The site on this target, the Rhizobium protein Propeptide PepSY and peptidase M4, mixes hydrophobic side chains with arginines, lysine and acidic residues across several helices and strands. A binder has to cover the nonpolar surface without leaving the neighboring charged and polar groups cut off from both water and bonding partners.

Target sequence: MMIAGSTLTLLLMVAAHSPASADADNRPRHEQDMERQRIRDDVERGVTKSLATLRQIVLARVAGQIVSTKPDREDDRLIYEFRILRDDNRMIEVEVDAASGDILEIENE

Starting design, an 83-residue minibinder with three helices: DQLDDKQFEIEQLQDMIKRAIKQSKSPEVQKVLISMYIMLIALQKFVKKMKEEGDNDEDEIKAIQKIIDKIYEEFEKLKKAAQ

Folding the sequences together gives this model.
């Protein structure tokens, strides 16, 4: 059960250098960091389900490969938009309530 | 922005893996989880570089998603084995 060797070799091929830029505007980044921290805290407290759990809920309903996961906050309600590529190459969008796991919308693109 | 979405998902996986490391009672499981965490850090740096350069190469984005999917898959195997 050794995954480390194969995993490490792959990561060395994609490693990147990312120096910080001093001239960047911090306001959108600060708000994004606060939202990401809120999401993290809510999962820890059990207020919302983890992303791993929500992926399982969605894939049980819509078979395919999730190609995109996007959080969206509507008022205080966290919603995830998943885009799923089906084996017939159709793209399906699924919106899920992060707290309940309820599927709110399924839409063909 | 697809890279923003990948960055978000990588961060969520990092948090999940950190929590699993803290909760694990098995040094062998912890070693695997730490390897996943290291892989996610390297992936995060790669995504940040793509964002800074304005690089939206679809093949690279698909490769990022394949790595993410593999980590979810391996994590579920570890959870099942721990039961």
């Amino acid at each position: 059960m050794m995954i480390a060797g194969s995993t490490l070799t792959l990561l060395l091929m994609v490693a990147a250098h990312s120096p910080a830029s001093a001239d960047a505007d911090n306001r959108p980044r600060h708000e994004q960091d606060m939202e990401r921290q809120r999401i993290r805290d809510d999962v820890e407290r059990g207020v919302t389900k983890s992303l791993a759990t929500l992926r399982q809920i969605v894939l049980a309903r819509v078979a395919g490969q999730i190609v995109s996961t996007k959080p969206d906050r509507e008022d205080d309600r966290l919603i995830y938009e998943f885009r799923i590529l089906r084996d017939d190459n159709r793209m399906i969008e699924v919106e899920v309530d992060a707290a309940s796991g309820d599927i709110l919308e399924i839409e063909n693109e | 922005d697809q890279l923003d979405d990948k960055q978000f998902e990588i961060e969520q996986l990092q948090d999940m893996i950190k929590r699993a490391i803290k909760q694990s009672k098995s040094p062998e499981v912890q070693k695997v989880l730490i390897s996943m965490y290291i892989m996610l850090i390297a992936l995060q740096k790669f995504v940040k570089k793509m964002k800074e350069e304005g690089d939206n190469d679809e093949d690279e984005i698909k490769a990022i998603q394949k790595i993410i999917d593999k980590i979810y898959e391996e994590f579920e195997k570890l959870k099942k084995a721990a039961q």

All structures and binding outcomes described here were computed, and none was measured. Each mutant was made from the running best and compared with it.

## Mutant 1: E11N+L43F+Q65E

E11N+L43F+Q65E was predicted to bind far more weakly than the starting design. Binder Glu11, in helix 1, had formed a salt bridge with target Arg36, while Leu43 in helix 2 and Gln65 in helix 3 had only grazed the target. The mutant could not be placed reliably, and the loss could not be assigned to any one mutation.

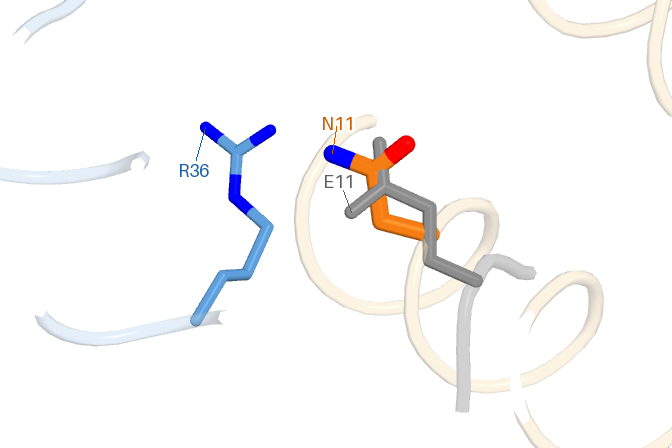
E11N beside target Arg36, with the old side chain gray, the new one orange and target residues blue. Here and below, any dashes link polar atoms that lie close in one sampled model; some don't hold up in repeat predictions, and the text doesn't count them.

## Mutant 2: D1S+M16D

Predicted affinity rose with D1S+M16D, which became the running best. Binder position 1 made no lasting contact in either form. In helix 1, Met16 had brushed target Ala52, and Asp16 lightly touched target Ser50 and Leu51 as well. The binder shifted, bringing its Glu9 against target Thr69 in place of its Asp5. Position 16 was the likelier contributor, but neither mutation was tested alone.

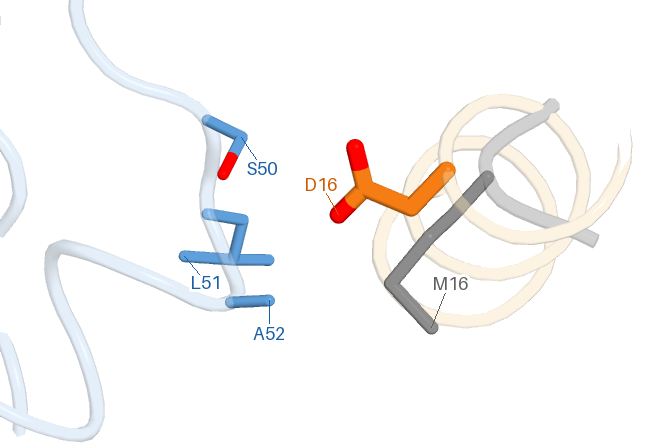
M16D beside target Ser50, Leu51 and Ala52.

## Mutant 3: D15M

D15M was computed to be unfavorable and was dropped. Asp15, in binder helix 1, had lain against target Arg40 and formed a salt bridge with it, whereas methionine rested on target Val43. The new hydrophobic contact apparently did not repay the loss of an acid beside this arginine-bearing helix.

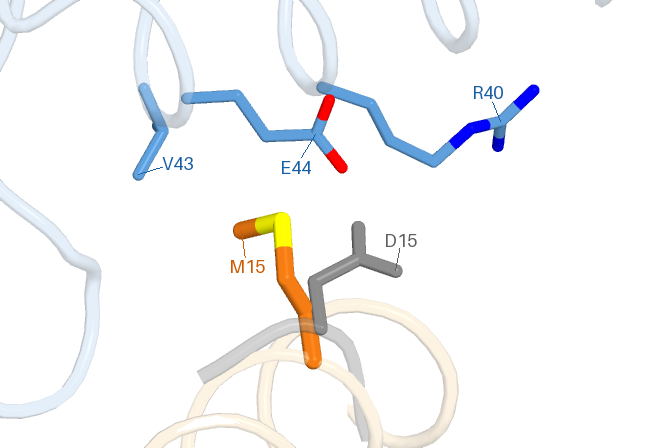
D15M with target Arg40, Val43 and Glu44.

## Mutant 4: E76V

The calculation favored E76V, and it was carried forward. Both side chains at this helix 3 position leaned on target Gln56, but the binder moved. Its Asp5 gained a salt bridge to target Lys70 and its Glu9 a hydrogen bond to target Thr69, while its Gln65 left target Val67. The benefit may have come from this repositioning more than from the valine's own contact.

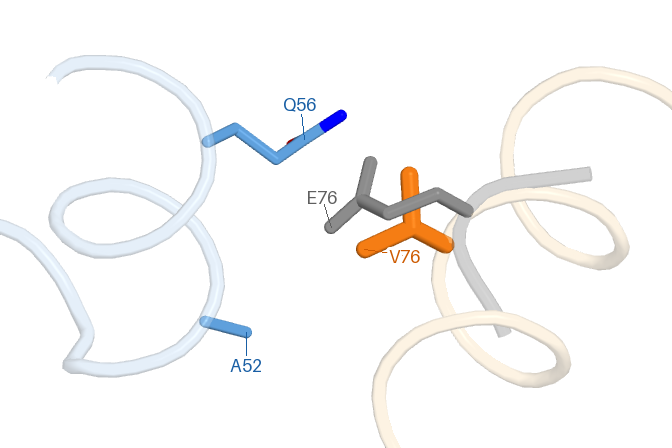
E76V near target Ala52 and Gln56.

## Mutant 5: Q23R

Q23R left predicted affinity about the same and was not kept. Neither glutamine nor arginine at this helix 1 position held a contact with the target, so the added charge had no evident partner.

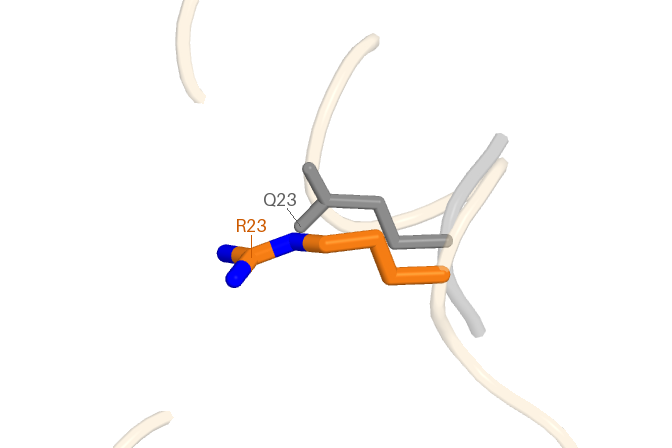
Q23R, with no target residue close enough to draw.

## Mutant 6: Q83A

Q83A was computed to be roughly neutral, and the running best stood. The binder's C-terminal residue made no persistent contact with the target before or after its side chain was shortened.

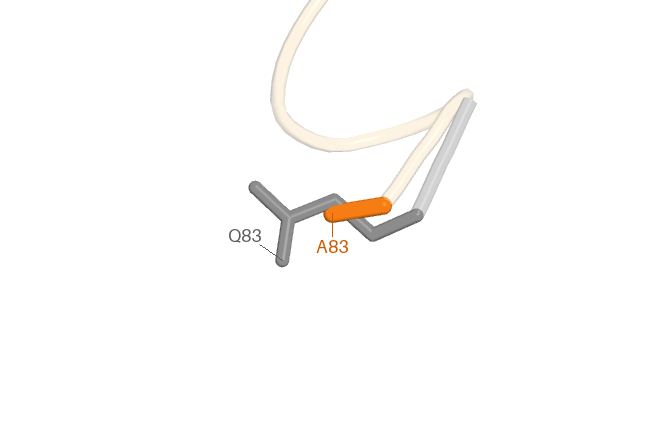
Q83A, with no target residue within drawing distance.

## Mutant 7: Y72L

With Y72L, predicted affinity fell sharply, and the mutant was set aside. Tyr72, in binder helix 3, had covered target Leu51, Ala52 and Arg55. Leucine kept the latter two contacts but no longer reached Leu51, and the pose changed. In this background, the larger ring probably helped to seat the helix.

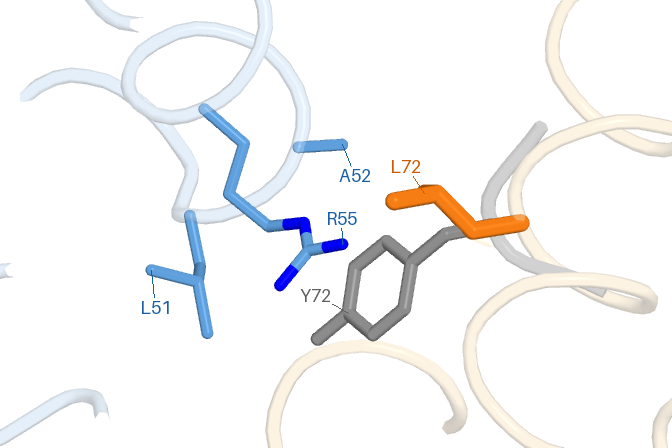
Y72L against target Leu51, Ala52 and Arg55.

## Mutant 8: Y72F

Y72F was predicted to bind about as tightly as the running best and was not adopted. Phenylalanine preserved the contacts with target Leu51, Ala52 and Arg55, although the binder shifted and its Glu9 lost the hydrogen bond to target Thr69. Together with Y72L, this suggested that the ring mattered more than the hydroxyl in this design.

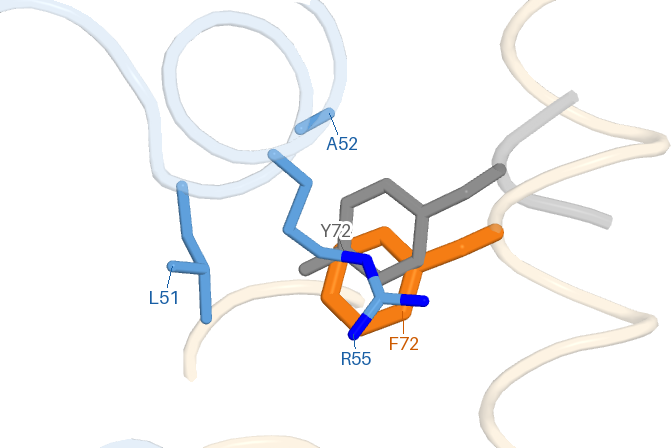
Y72F against target Leu51, Ala52 and Arg55.

## Mutant 9: D5L

D5L was predicted to bind more tightly and became the running best. Near the start of binder helix 1, a salt bridge to target Lys70 gave way to leucine packing against the same lysine. As the pose adjusted, binder Gln65 regained target Val67 and binder Glu9 lost its hydrogen bond to target Thr69. Lysine has a long hydrocarbon stem, and covering it may have been worth more than pairing with a charge that water can also satisfy.

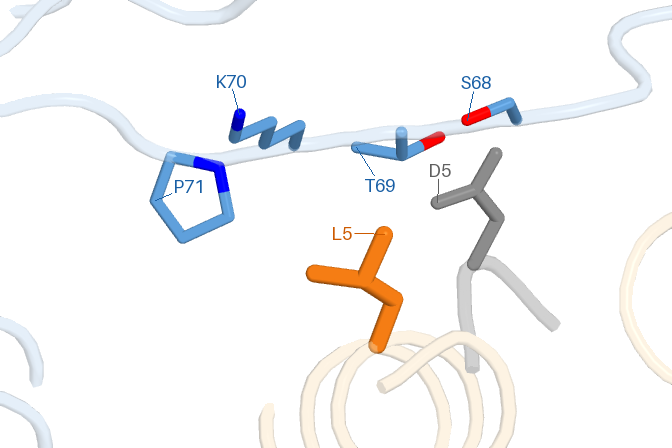
D5L beside target Ser68, Thr69, Lys70 and Pro71.

## Mutant 10: E11L

E11L was strongly disfavored by the calculation, leaving the running best unchanged. Binder Glu11 had both lain along target Arg36 and paired with its charge. Leucine cannot form that salt bridge, which may have mattered in this background, but no dependable pose emerged to show what it did instead.

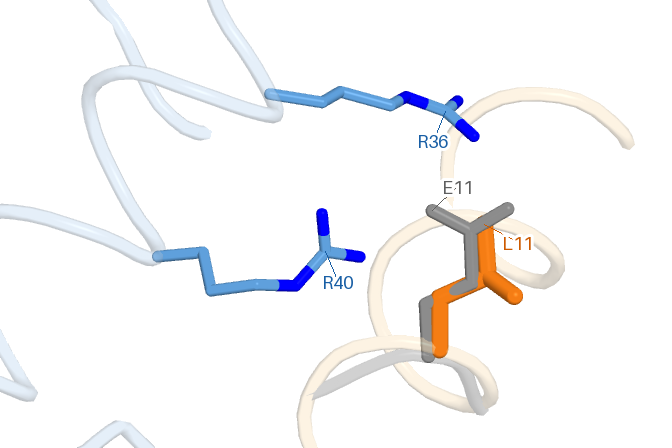
E11L laid onto the earlier design's pose, with target Arg36 and Arg40.

## Mutant 11: L5Q+E9Q+D69L

Predicted affinity fell steeply for L5Q+E9Q+D69L, which was discarded. Binder Leu5 had rested on target Lys70 and binder Glu9 on target Thr69, while Asp69 in helix 3 had formed a salt bridge with target Arg55. The mutant had no trustworthy pose. Removing two acids near Arg55 was a plausible cause, though this mutant could not separate the three mutations.

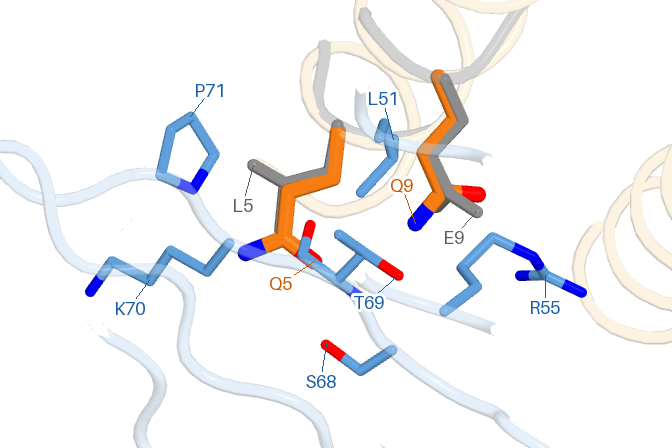
L5Q and E9Q laid onto the earlier design's pose, with target residues including Arg55, Thr69 and Lys70.

## Mutant 12: E11L+D69N+Y72L

E11L+D69N+Y72L was computed to be favorable, and all three mutations were carried forward. Binder Leu11 lay against target Arg36 without the former salt bridge, and binder Leu72 touched target Ala52 and Arg55 but not Leu51. At binder position 69, asparagine replaced the salt bridge to target Arg55 with a hydrogen bond and added another to the backbone of target Ile66. In the shifted pose, binder Glu9 gained a salt bridge to target Arg55 and a hydrogen bond to target Thr69, and binder Asp16 bonded to the backbone of target Ala52.

E11L and Y72L had each been strongly disfavored alone, the latter in an earlier background, so their effects depended on context. Asparagine can donate a hydrogen bond where aspartate cannot, and it may have supported a pose that suited both leucines. D69N was never tested alone, however.

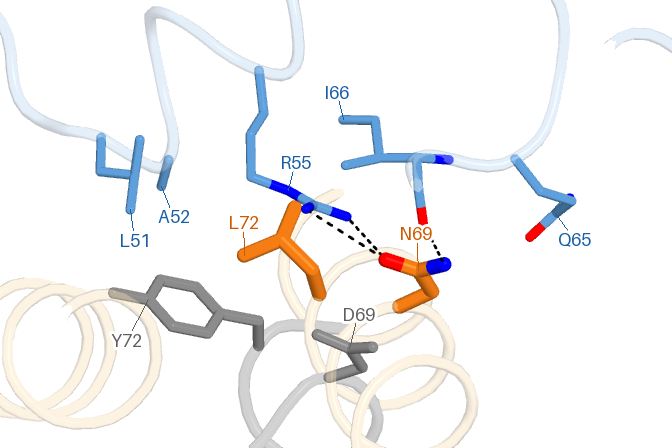
Y72L and D69N with target Leu51, Ala52, Arg55, Gln65 and Ile66.

## Mutant 13: Q65G

Q65G was predicted to bind more weakly, so glutamine stayed. Binder Gln65 had packed against Ile66 and Val67 on a target strand, whereas glycine made no lasting contact. Binder Arg19 also lost touch with target Glu44. The missing side chain probably explained the decline, perhaps along with glycine's tendency to loosen a helix.

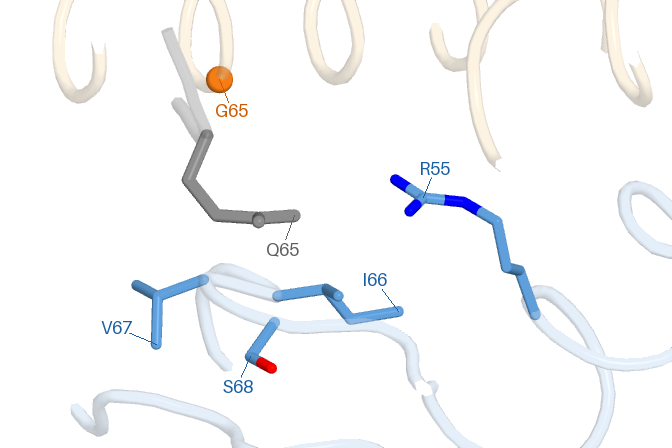
Q65G near target Arg55, Ile66, Val67 and Ser68.

## Mutant 14: E9Q

The calculation strongly disfavored E9Q, and it was rejected. Binder Glu9 had linked target Arg55 and Thr69 through a salt bridge and a hydrogen bond, and the mutant could not be positioned with confidence. Because glutamine is nearly the same size and can still form hydrogen bonds, the negative charge was probably the important feature. The same loss may have contributed to the result for mutant 11.

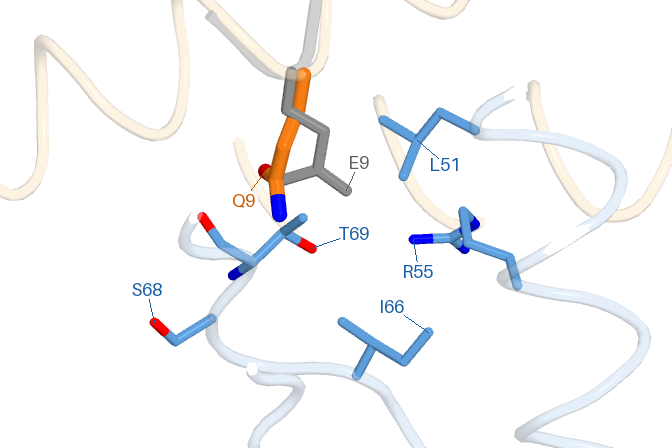
E9Q laid onto the earlier design's pose, with target residues including Leu51, Arg55 and Thr69.

## Mutant 15: Q2E

Predicted affinity was essentially unchanged by Q2E, which was not retained. At the beginning of binder helix 1, neither the amide nor the acid found a stable partner on the target.

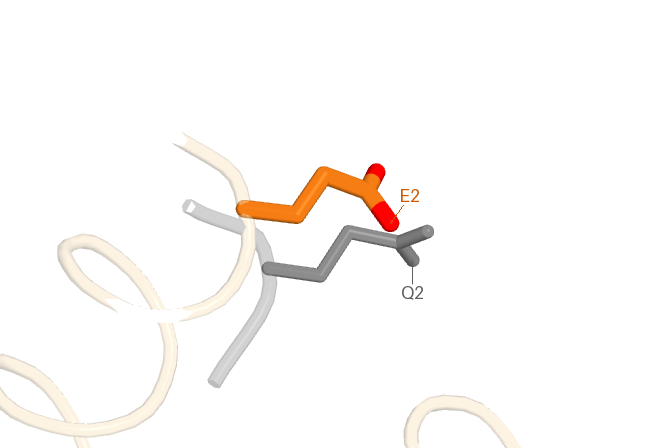
Q2E, with no target residue near enough to show.

## Mutant 16: E60H

E60H made little difference to predicted affinity, and the running best stood. The pose shifted, but this helix 3 position held no consistent target contact as either glutamate or histidine.

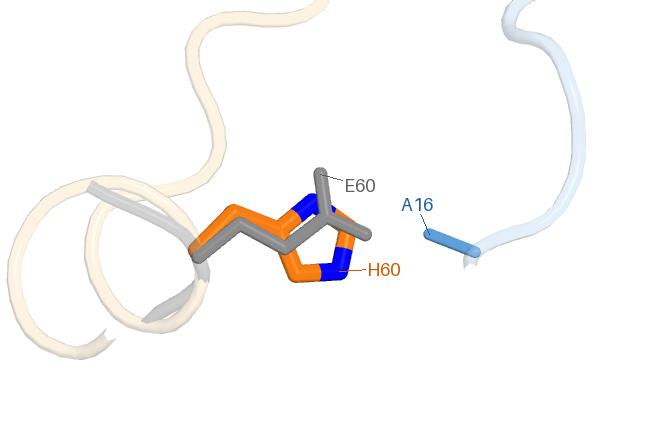
E60H near target Ala16, with the old binder laid onto the new pose.

## Mutant 17: Q12V

Q12V raised predicted affinity and was kept. In binder helix 1, valine packed against target Ile39 and Leu51, as glutamine had. A nonpolar side chain probably suited these hydrophobic neighbors better than an amide. Elsewhere, binder Asp4 gained a backbone hydrogen bond to target Gln32, and binder Phe8 left target Tyr80 while gaining target Gln32 and Glu35. Binder Asp15 lost its salt bridge to target Arg40, and binder Arg19 its contact with target Glu44.

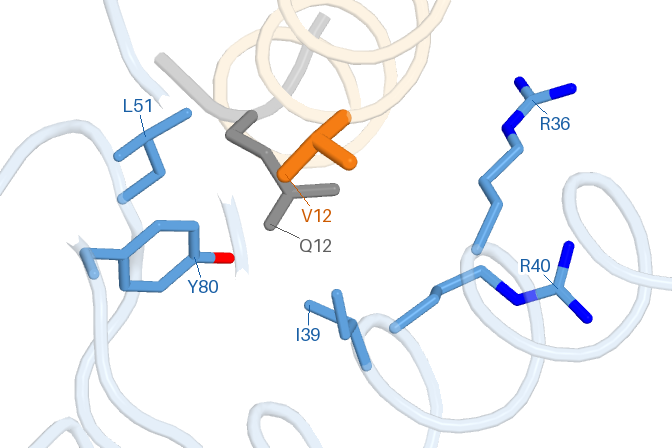
Q12V among target Arg36, Ile39, Arg40, Leu51 and Tyr80.

## The resulting design

The overall best was mutant 17, which carried D1S+D5L+E11L+Q12V+M16D+D69N+Y72L+E76V. It was predicted to bind far more tightly than the starting design, and its interface was modelled with confidence.

Final sequence: SQLDLKQFEILVLQDDIKRAIKQSKSPEVQKVLISMYIMLIALQKFVKKMKEEGDNDEDEIKAIQKIINKILEEFVKLKKAAQ

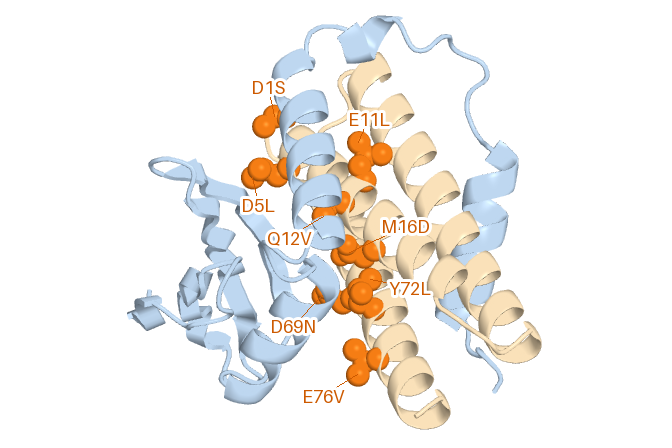
The whole final complex, with the target pale blue, the binder pale orange and side chains that differ from the start as orange spheres.

## What this target wants from a binder

Binder helices 1 and 3 carried most of the modelled interface. The predictions favored acids at particular binder positions: Glu9 between target Arg55 and Thr69, and Asp15, which ended up paired with target Arg36 and resting on Arg40. Binder Asp16 and Asn69 supplied hydrogen bonds to the target backbone, at Leu51 and Ala52 and at Ile66 respectively, although both arrived alongside other mutations.

Nonpolar side chains were favored at binder position 5 against target Lys70, at 12 against target Ile39 and Leu51, and at 76 against target Gln56. Binder Phe8 packed broadly but was never varied. Leucines at binder positions 11 and 72 were favored only together and with Asn69. Otherwise, the predictions preferred glutamate at 11 and an aromatic ring at 72.

The calculations argued against removing the charge of binder Glu9 or Asp15, cutting binder Gln65 back to glycine, or introducing E11L or Y72L alone. Mutations at binder positions 2, 23, 60 and 83, which lacked steady contacts, offered no predicted gain.